Fitting a nanobody to a Phytophthora short chain dehydrogenase

A proline in a loop near the end of the chain marks this site on a short chain dehydrogenase from Phytophthora palmivora. Beside it lies a helix bearing both acidic and small hydrophobic side chains. The binder is a nanobody, and every structure and binding effect described here comes from computation, not measurement.

The target sequence, possibly one domain of the protein, is: MQIDCAHGRQLAANNHGLASVVQISSLLGSITSNNDEHANTFNGQYSYSTSKAALNMMTRSLAMDLRDSNVAVVAVHPGYVNTELTGNLGTLQPVDVASAIAEVANKLSIKDTGRFLNADPTMPGSELPW

The starting nanobody is: QVQLQESGGGLVQAGGSLRLSCAASGNISSIYYMGWYRQAPGKEREFVAAISRYGNAHYADSVKGRFTISRDNAKNTVYLQMNSLKPEDTAVYYCASTYYDYWGQGTQVTVSS

Predicted structure:
């Protein structure tokens, strides 16, 4: 299955033979998080949030398909770098987002397969709900 | 594993200042983000500030200009300077690296009007 969504990074085994697929998703792909508490975050984001929810399902399906092949498949929320560079200067810097994603990816083990992981420091917790 | 211990909380009048400290039992220099989060009674834990290994800081809108996060990797310590405190800043404050689920036990900050 394709892996280009994961920054174009090579899936070289840095875990002594563990291959991994890191899918760059979003909080906006979390169906559970689309509720009254986060309504402003999801407002007007139909196309984007739907595409990320689909990516989340694909991630889950790939994880199940590959569970016996020692391949970890995860989705990662990268943080609100922007929807574009048109965002507020208070958004996360691209280098910090890339570094945080790399840190999450480097810590992966096969036990993480099928999880929705959080690389955004502005959200508490290491995992997001689907 | 890294254990985190917060200190510096207490009771302060509105407009006052407090400085929180977070001592880590292990090396934090390899942890990209360290941060402060808070939880008021009956509310979910929320983001306050985070600082990268290289010193890039991020703040919640509600605290920008009033709070300053800093990080001393050599001392394995993270700080939160809180100025111009408001009653709505009342909460338990946690030091954390949420990527690794390292959380302190929290320190109470109470701002009276």
């Amino acid at each position: 299955m394709q892996i280009d969504c994961a920054h174009g990074r090579q899936l070289a085994a840095n875990n002594h033979g563990l291959a991994s697929v890191v899918q760059i998703s979003s909080l906006l792909g979390s169906i559970t998080s689309n509720n009254d508490e986060h309504a402003n975050t999801f407002n007007g984001q139909y196309s984007y949030s739907t595409s990320k929810a689909a990516l989340n399902m694909m991630t889950r399906s790939l994880a199940m398909d590959l569970r016996d092949s020692n391949v970890a498949v995860v989705a990662v929320h990268p943080g609100y770098v922007n929807t574009e560079l048109t965002g507020n200067l208070g958004t996360l810097q691209p280098v910090d987002v890339a570094s945080a994603i790399a840190e999450v990816a480097n810590k992966l083990s096969i036990k993480d397969t099928g999880r929705f992981l959080n690389a955004d420091p502005t959200m508490p917790g290491s995992e997001l709900p689907w | 594993q890294v254990q985190l211990q917060e200190s510096g909380g207490g009771l302060v009048q509105a407009g006052g200042s407090l400085r929180l400290s977070c001592a880590a039992s292990g090396n934090i220099s390899s942890i990209y983000y360290m941060g402060w989060y808070r939880q008021a009674p009956g509310k979910e834990r929320e983001f306050v500030a985070a600082i990268s290994r290289y010193g890039n800081a991020h703040y919640a809108d509600s605290v920008k200009g009033r709070f300053t996060i800093s990080r001393d990797n050599a001392k394995n310590t993270v700080y939160l300077q809180m100025n111009s405190l408001k009653p709505e800043d009342t909460a338990v404050y946690y030091c954390a690296s949420t990527y690794y689920d390292y959380w302190g036990q929290g320190t109470q900050v109470t701002v009276s009007s």

Numbering is sequential along each chain, not by an antibody scheme. Target residues are always identified as such, and all others belong to the nanobody.

At the start, Tyr33, Phe47 and Ala50 gather around that proline, target Pro121. Tyr32 and Asn56 hydrogen bond to target Asp96 on the helix, while CDR3 reaches from target Glu103 to target Ser126. Each step is compared with the baseline, the best design so far.

What happens when Gly55 goes to Leu and His58 to Asn, both in CDR2? The pair is predicted to stabilize the complex, and it becomes the baseline. Position 55 makes no lasting contact in either form. His58 rests against target Leu92, whereas the smaller Asn only grazes target Thr91 and Leu92. Elsewhere, Tyr32 gains packing on target Ala100. The replaced residues' own contacts do not explain the improvement.

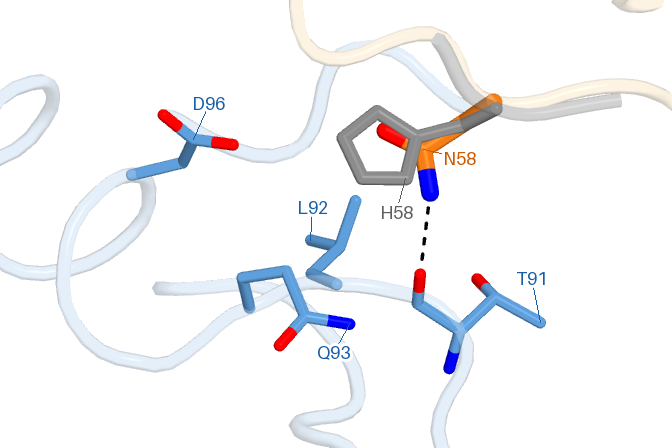
His58 to Asn near target Thr91 and Leu92, with the old side chain gray, the new one orange and target residues blue. Dashes in these pictures mark polar contacts in a single prediction; only those that persist from model to model count as bonds in the text.

How does CDR1 take Ser30 to Phe with Tyr32 to Arg? The modelled interaction gets weaker, so the baseline stays. Phe30 packs on target Glu103 and Lys107, where Ser hardly reached the surface. Arg32 hydrogen bonds to target Ser99 but gives up the tyrosine's bond and packing with target Asp96, and Thr98 loses its hold on the target's terminal loop. A positive charge might seem ideal beside an acidic helix, yet no salt bridge appears from this position.

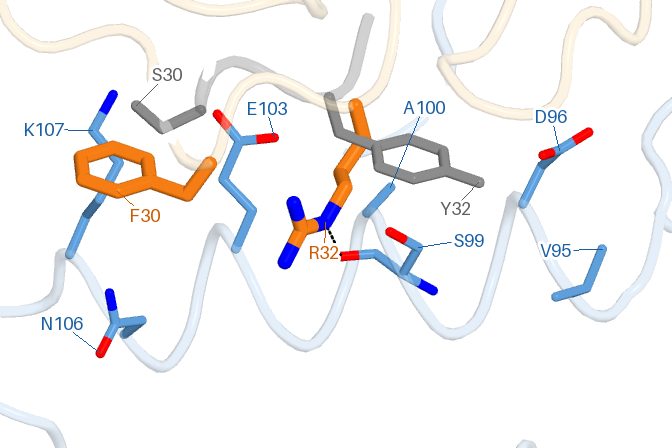
Tyr32 to Arg and Ser30 to Phe, with target Asp96, Ser99, Glu103 and Lys107.

What follows from Tyr33 to Lys in CDR1 and Asn58 to Ser in CDR2? This step is predicted to destabilize the complex greatly and is dropped. No reliable binding arrangement emerges, so new contacts cannot be read. Tyr33 spans target Asp96, Ala100 and Pro121, while Asn58 is peripheral. The likelier cause is therefore the loss of a broad ring for a flexible, charged chain on a partly hydrophobic patch.

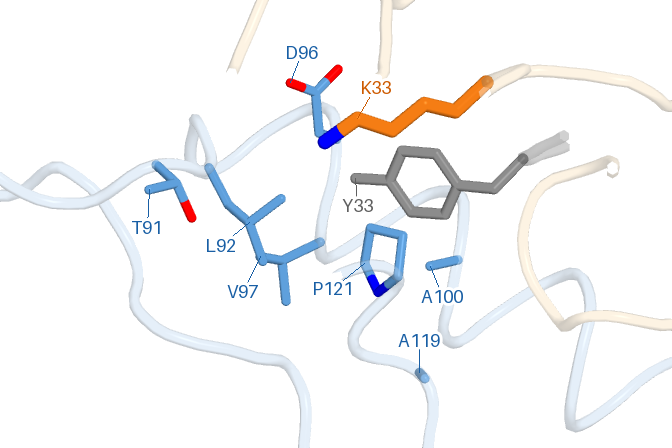
Tyr33 to Lys, with target Asp96, Ala100 and Pro121.

And Ser30 to Arg with Tyr33 to Leu? The modelled interaction becomes far weaker, again without a dependable pose, and the baseline stands. Leucine is hydrophobic but shorter than tyrosine and not flat, so it may fail to bridge the target's helix and proline. Arg30, replacing a serine that just brushes target Glu103, could also contribute.

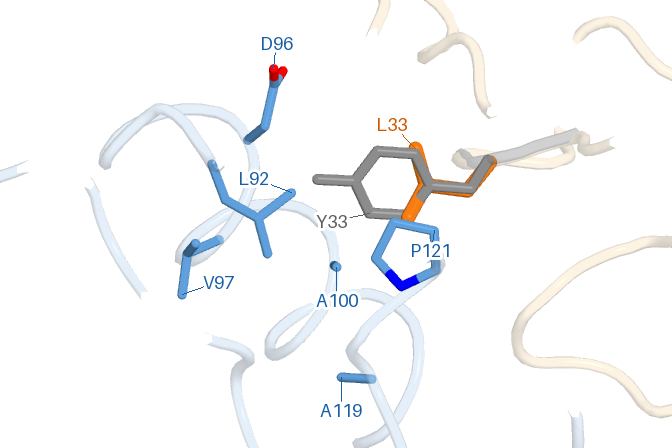
Tyr33 to Leu, laid onto the earlier design's pose, with target Asp96, Ala100 and Pro121.

What comes of Tyr32 to Trp alongside Tyr33 to Leu? A large destabilization is predicted, and neither is kept. The nanobody's placement is again uncertain. Tryptophan is aromatic, but it is bulkier and lacks the hydroxyl that Tyr32 offers target Asp96. Leu33 is shared with the previous step, which makes it a suspect without isolating it.

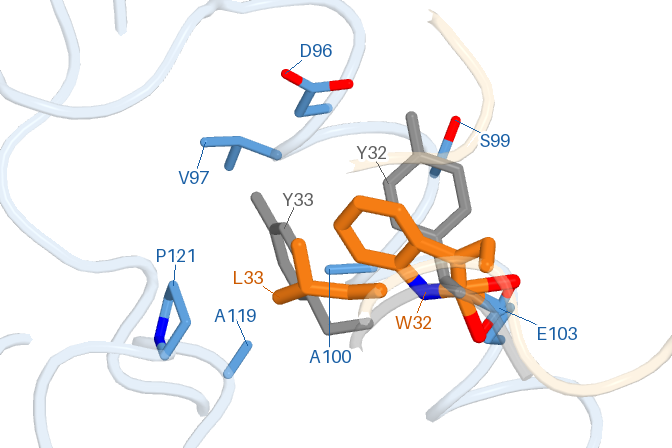
Tyr32 to Trp and Tyr33 to Leu, with target Asp96, Ser99, Ala100 and Pro121.

How does the design respond to Tyr54 to Arg in CDR2 and Tyr99 to His in CDR3? The modelled interaction gets stronger, and both enter the baseline. Tyr54 has no stable contact, but Arg54 lies against target Val95, probably using the hydrocarbon part of its chain. His99 keeps target Val104 and trades target Lys107 for target Ala100 and Ala119. Tyr32, Ser52 and Asn56 also gain packing, though Tyr100 loses its hydrogen bond to target Glu103. A closer fit along the helix may be the reason, and either replacement could be responsible.

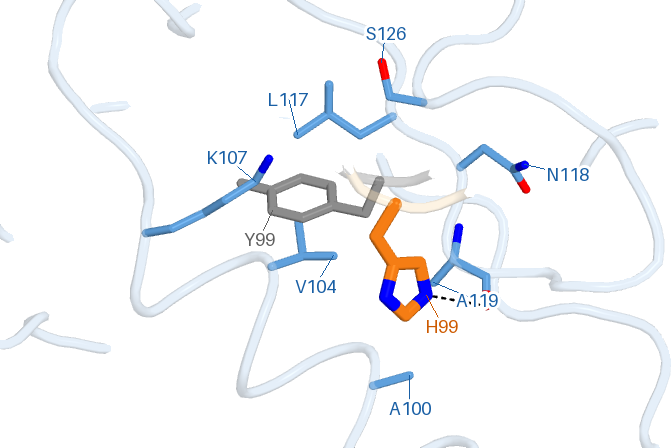
Tyr99 to His, with target Ala100, Val104, Lys107 and Ala119.

What do Ala50 to Gly in CDR2 and His99 to Ser in CDR3 do? They are predicted to destabilize the complex and are set aside. Glycine lacks the methyl group that touches target Pro121. Ser99 leaves the hydrophobic patch of target Ala100, Val104 and Ala119 and merely skims nearby residues. Both replacements remove packing, which new contact between Tyr37 and target Met123 apparently cannot make up.

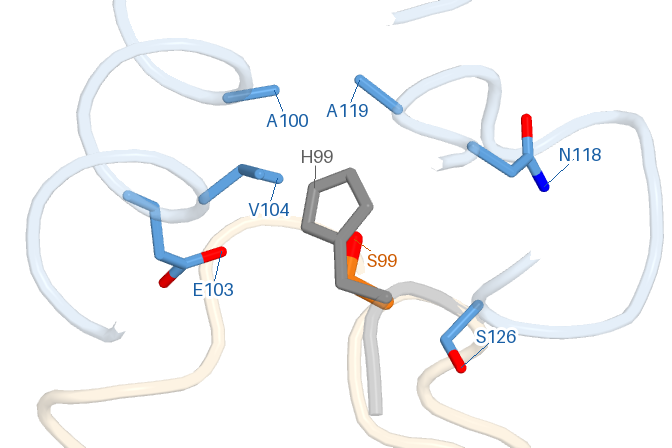
His99 to Ser, with target Ala100, Val104 and Ala119.

Where does Ala50 to Val with Arg54 to His lead? To a weaker modelled interaction, leaving the baseline in place. Val50 still meets target Pro121, but Phe47 no longer does, which suggests crowding. His54 exchanges packing on target Val95 for a hydrogen bond to target Asp96, while Asn56 loses packing on that aspartate and Tyr32 on target Ala100. A new hydrogen bond need not pay for a looser fit around it.

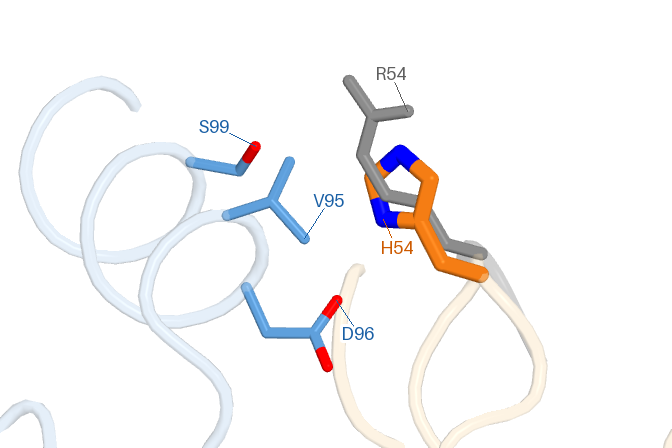
Arg54 to His, with target Val95, Asp96 and Ser99.

What is the effect of Arg54 to Phe together with Asp101 to Gln in CDR3? The complex is predicted to be less stable, so the pair is discarded. Phe54 preserves the contact with target Val95, although it carries no charge to complement the acidic helix. Asp101 packs on target Gly125 and Ser126 and hydrogen bonds to the serine, whereas the longer, neutral Gln holds nothing steadily. Thr98 also loses its backbone bond there. The contacts point toward a loosened CDR3, without clearing Phe54.

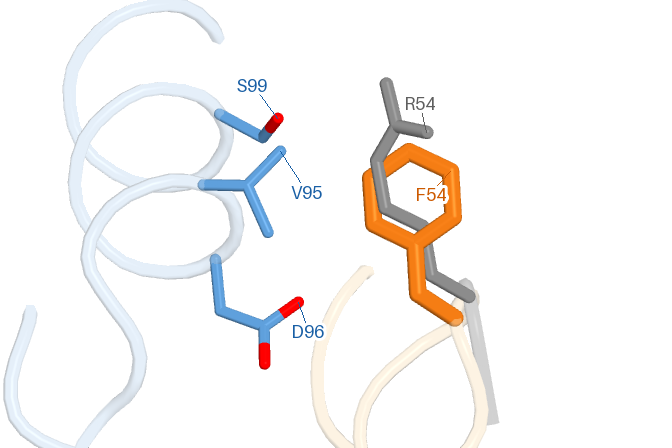
Arg54 to Phe, with target Val95, Asp96 and Ser99.

How about Arg53 to Asn in CDR2 and Thr98 to Asp in CDR3? The modelled interaction weakens, and the baseline is unchanged. Arg53 forms a salt bridge with target Glu103 that the short, neutral Asn cannot make. Asp98 leaves target Pro121 and only grazes target Lys107, as His99 takes over the backbone bond to target Ser126. Tyr32 also loses contact with target Ala100 and Glu103. Both replacements make the nanobody more negative, which probably suits this acidic surface poorly.

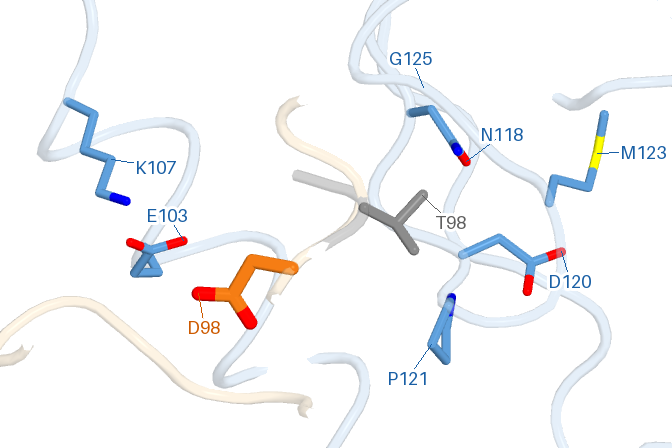
Thr98 to Asp, with target Glu103, Lys107, Asp120 and Pro121.

What happens to CDR3 with Thr98 to Gly and Tyr100 to Leu? Predicted stability is about the same, and the baseline is retained. Gly98 gives up target Pro121, and its backbone bond shifts from target Ser126 to Gly125. Leu100 packs on target Glu103 instead of Lys107, while His99 moves from the helix to target Asn118. The loop seems able to rearrange, with gains and losses roughly cancelling.

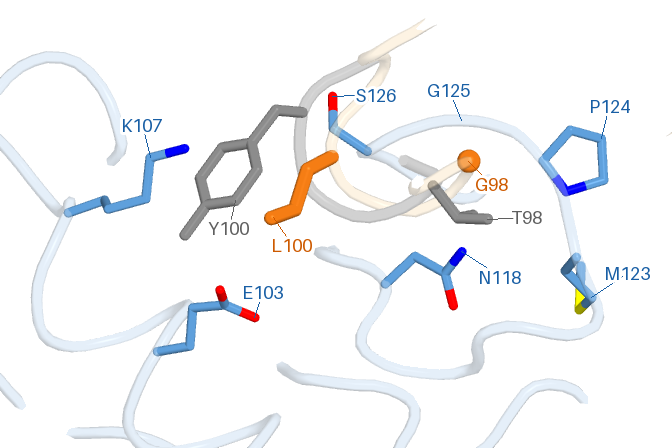
Thr98 to Gly and Tyr100 to Leu, with target Glu103, Lys107, Gly125 and Ser126.

What results from Ser52 to Thr and Arg54 to His, both in CDR2? The modelled interaction gets much weaker, and the pair is rejected. Thr52 still touches target Asp96 but loses the serine's hydrogen bond, and His54 leaves target Val95 for faint contact with that aspartate. Tyr32 and Tyr33 both lose some packing on the helix. The earlier step containing His54 costs less, hinting that threonine's extra methyl fits badly in a tight spot.

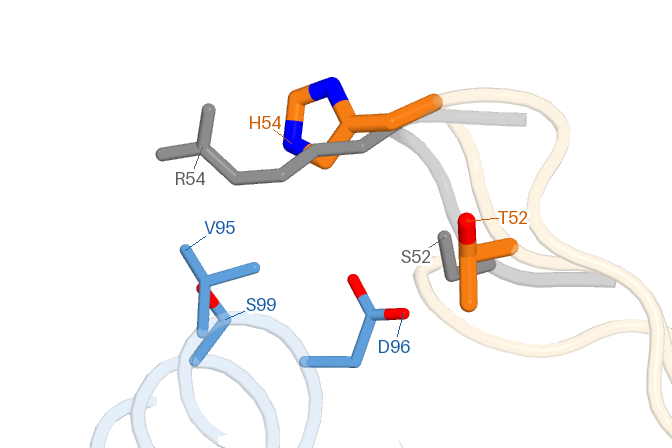
Ser52 to Thr and Arg54 to His, with target Val95, Asp96 and Ser99.

How does CDR1 fare with Tyr32 to Met and Tyr33 to Gln? The pair is predicted to destabilize the complex severely and goes no further. Both residues lose target Asp96 and Ala100, leaving Met32 on target Ser99 and Glu103, and Gln33 on target Pro121. Arg54 gains a salt bridge to target Asp96, but Arg53 loses its own, and hydrogen bonds from CDR3 to target Ser126 disappear. Flexible chains seem a poor substitute for rings that may also position the neighbouring loops.

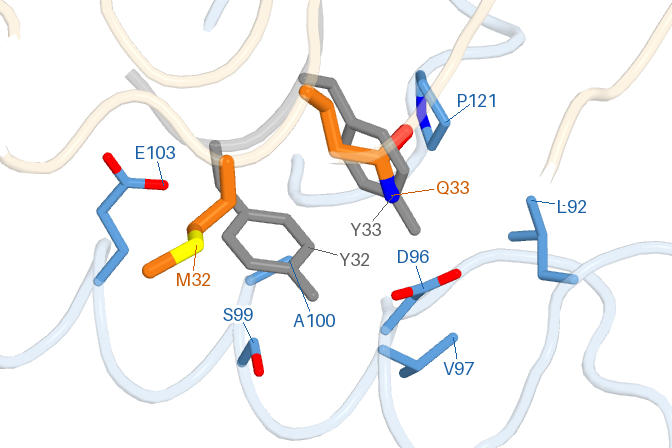
Tyr32 to Met and Tyr33 to Gln, with target Asp96, Ser99, Ala100 and Pro121.

What follows from His99 to Tyr and Tyr100 to Pro in CDR3? Together they are predicted to stabilize the complex, and they form the new baseline. The restored Tyr99 now packs on target Val104, Leu117 and Ser126 and hydrogen bonds to target Asp112, which it does not do earlier. Pro100 keeps the contact with target Lys107, and Ser30 gains a backbone hydrogen bond to that lysine. The gain comes despite Thr98 and Asp101 losing hydrogen bonds to target Ser126. Proline restricts the backbone and may steer the tyrosine into its new seat.

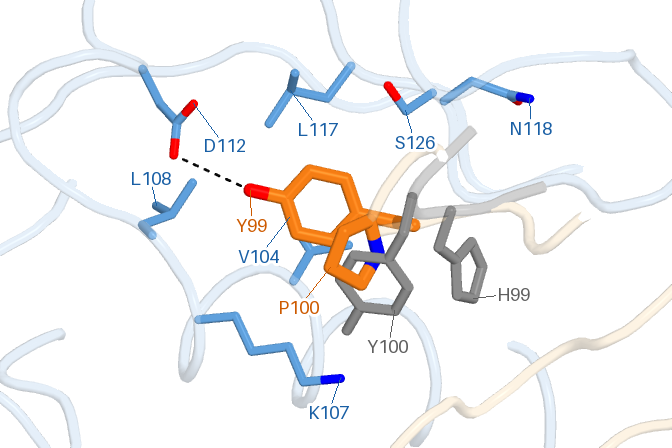
His99 to Tyr and Tyr100 to Pro, with target Val104, Lys107, Asp112 and Leu117.

And what of Tyr32 to Asn with Tyr33 to Ile? The modelled interaction gets weaker, so the baseline holds. Asn32 bonds to the backbone of target Asp96 but covers less of the helix, and Ile33 keeps only target Pro121. The Arg53 salt bridge and the Ser30 backbone bond are lost too. Shorter side chains appear unable to span the surface as the tyrosines do. The contacts leave unclear why this loss is milder than with other replacements of Tyr33.

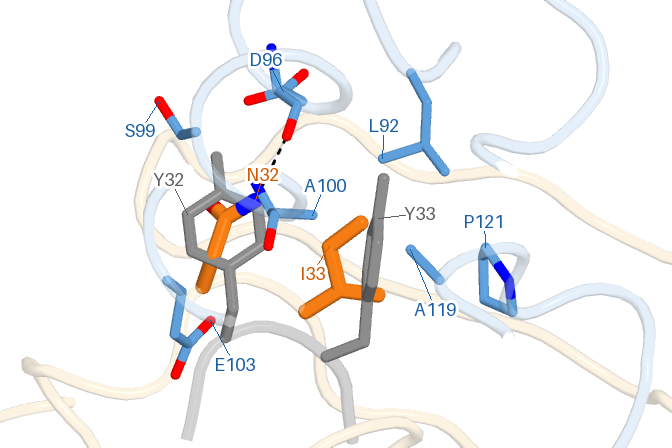
Tyr32 to Asn and Tyr33 to Ile, with target Asp96, Ser99, Ala100 and Pro121.

The best design overall carries Tyr54 to Arg, Gly55 to Leu, His58 to Asn and Tyr100 to Pro, with position 99 back at Tyr. Its modelled interaction is far stronger than at the start, and its interface is predicted with confidence.

Its sequence is: QVQLQESGGGLVQAGGSLRLSCAASGNISSIYYMGWYRQAPGKEREFVAAISRRLNANYADSVKGRFTISRDNAKNTVYLQMNSLKPEDTAVYYCASTYPDYWGQGTQVTVSS

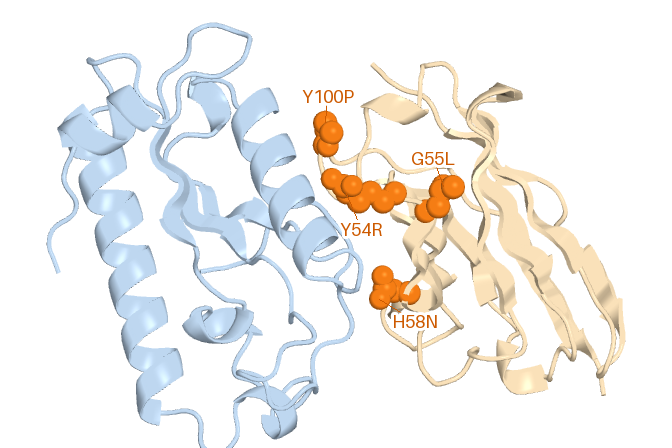
The whole final complex, with the target pale blue, the nanobody pale orange and side chains that differ from the start as orange spheres.

What does this target want from a binder? Since replacements come in pairs, the lessons for single positions are inferences. The predictions favor tyrosines at 32 and 33, covering the target's helix and reaching its Pro121, with Ala50, Tyr37 and Phe47 fitted around that proline. They favor the small polar Ser52 and Asn56 at target Asp96, Arg53 opposite target Glu103, and Arg54 along target Val95 and Ser99. In CDR3 they favor a ring at 99 on target Val104, best as Tyr followed by Pro100, with Asp101 against the terminal loop.

The predictions disfavor giving up the ring at 33, shrinking or enlarging Ala50, branching at 52, and removing positive charge from CDR2. They also warn against trading broad packing for an isolated hydrogen bond or salt bridge.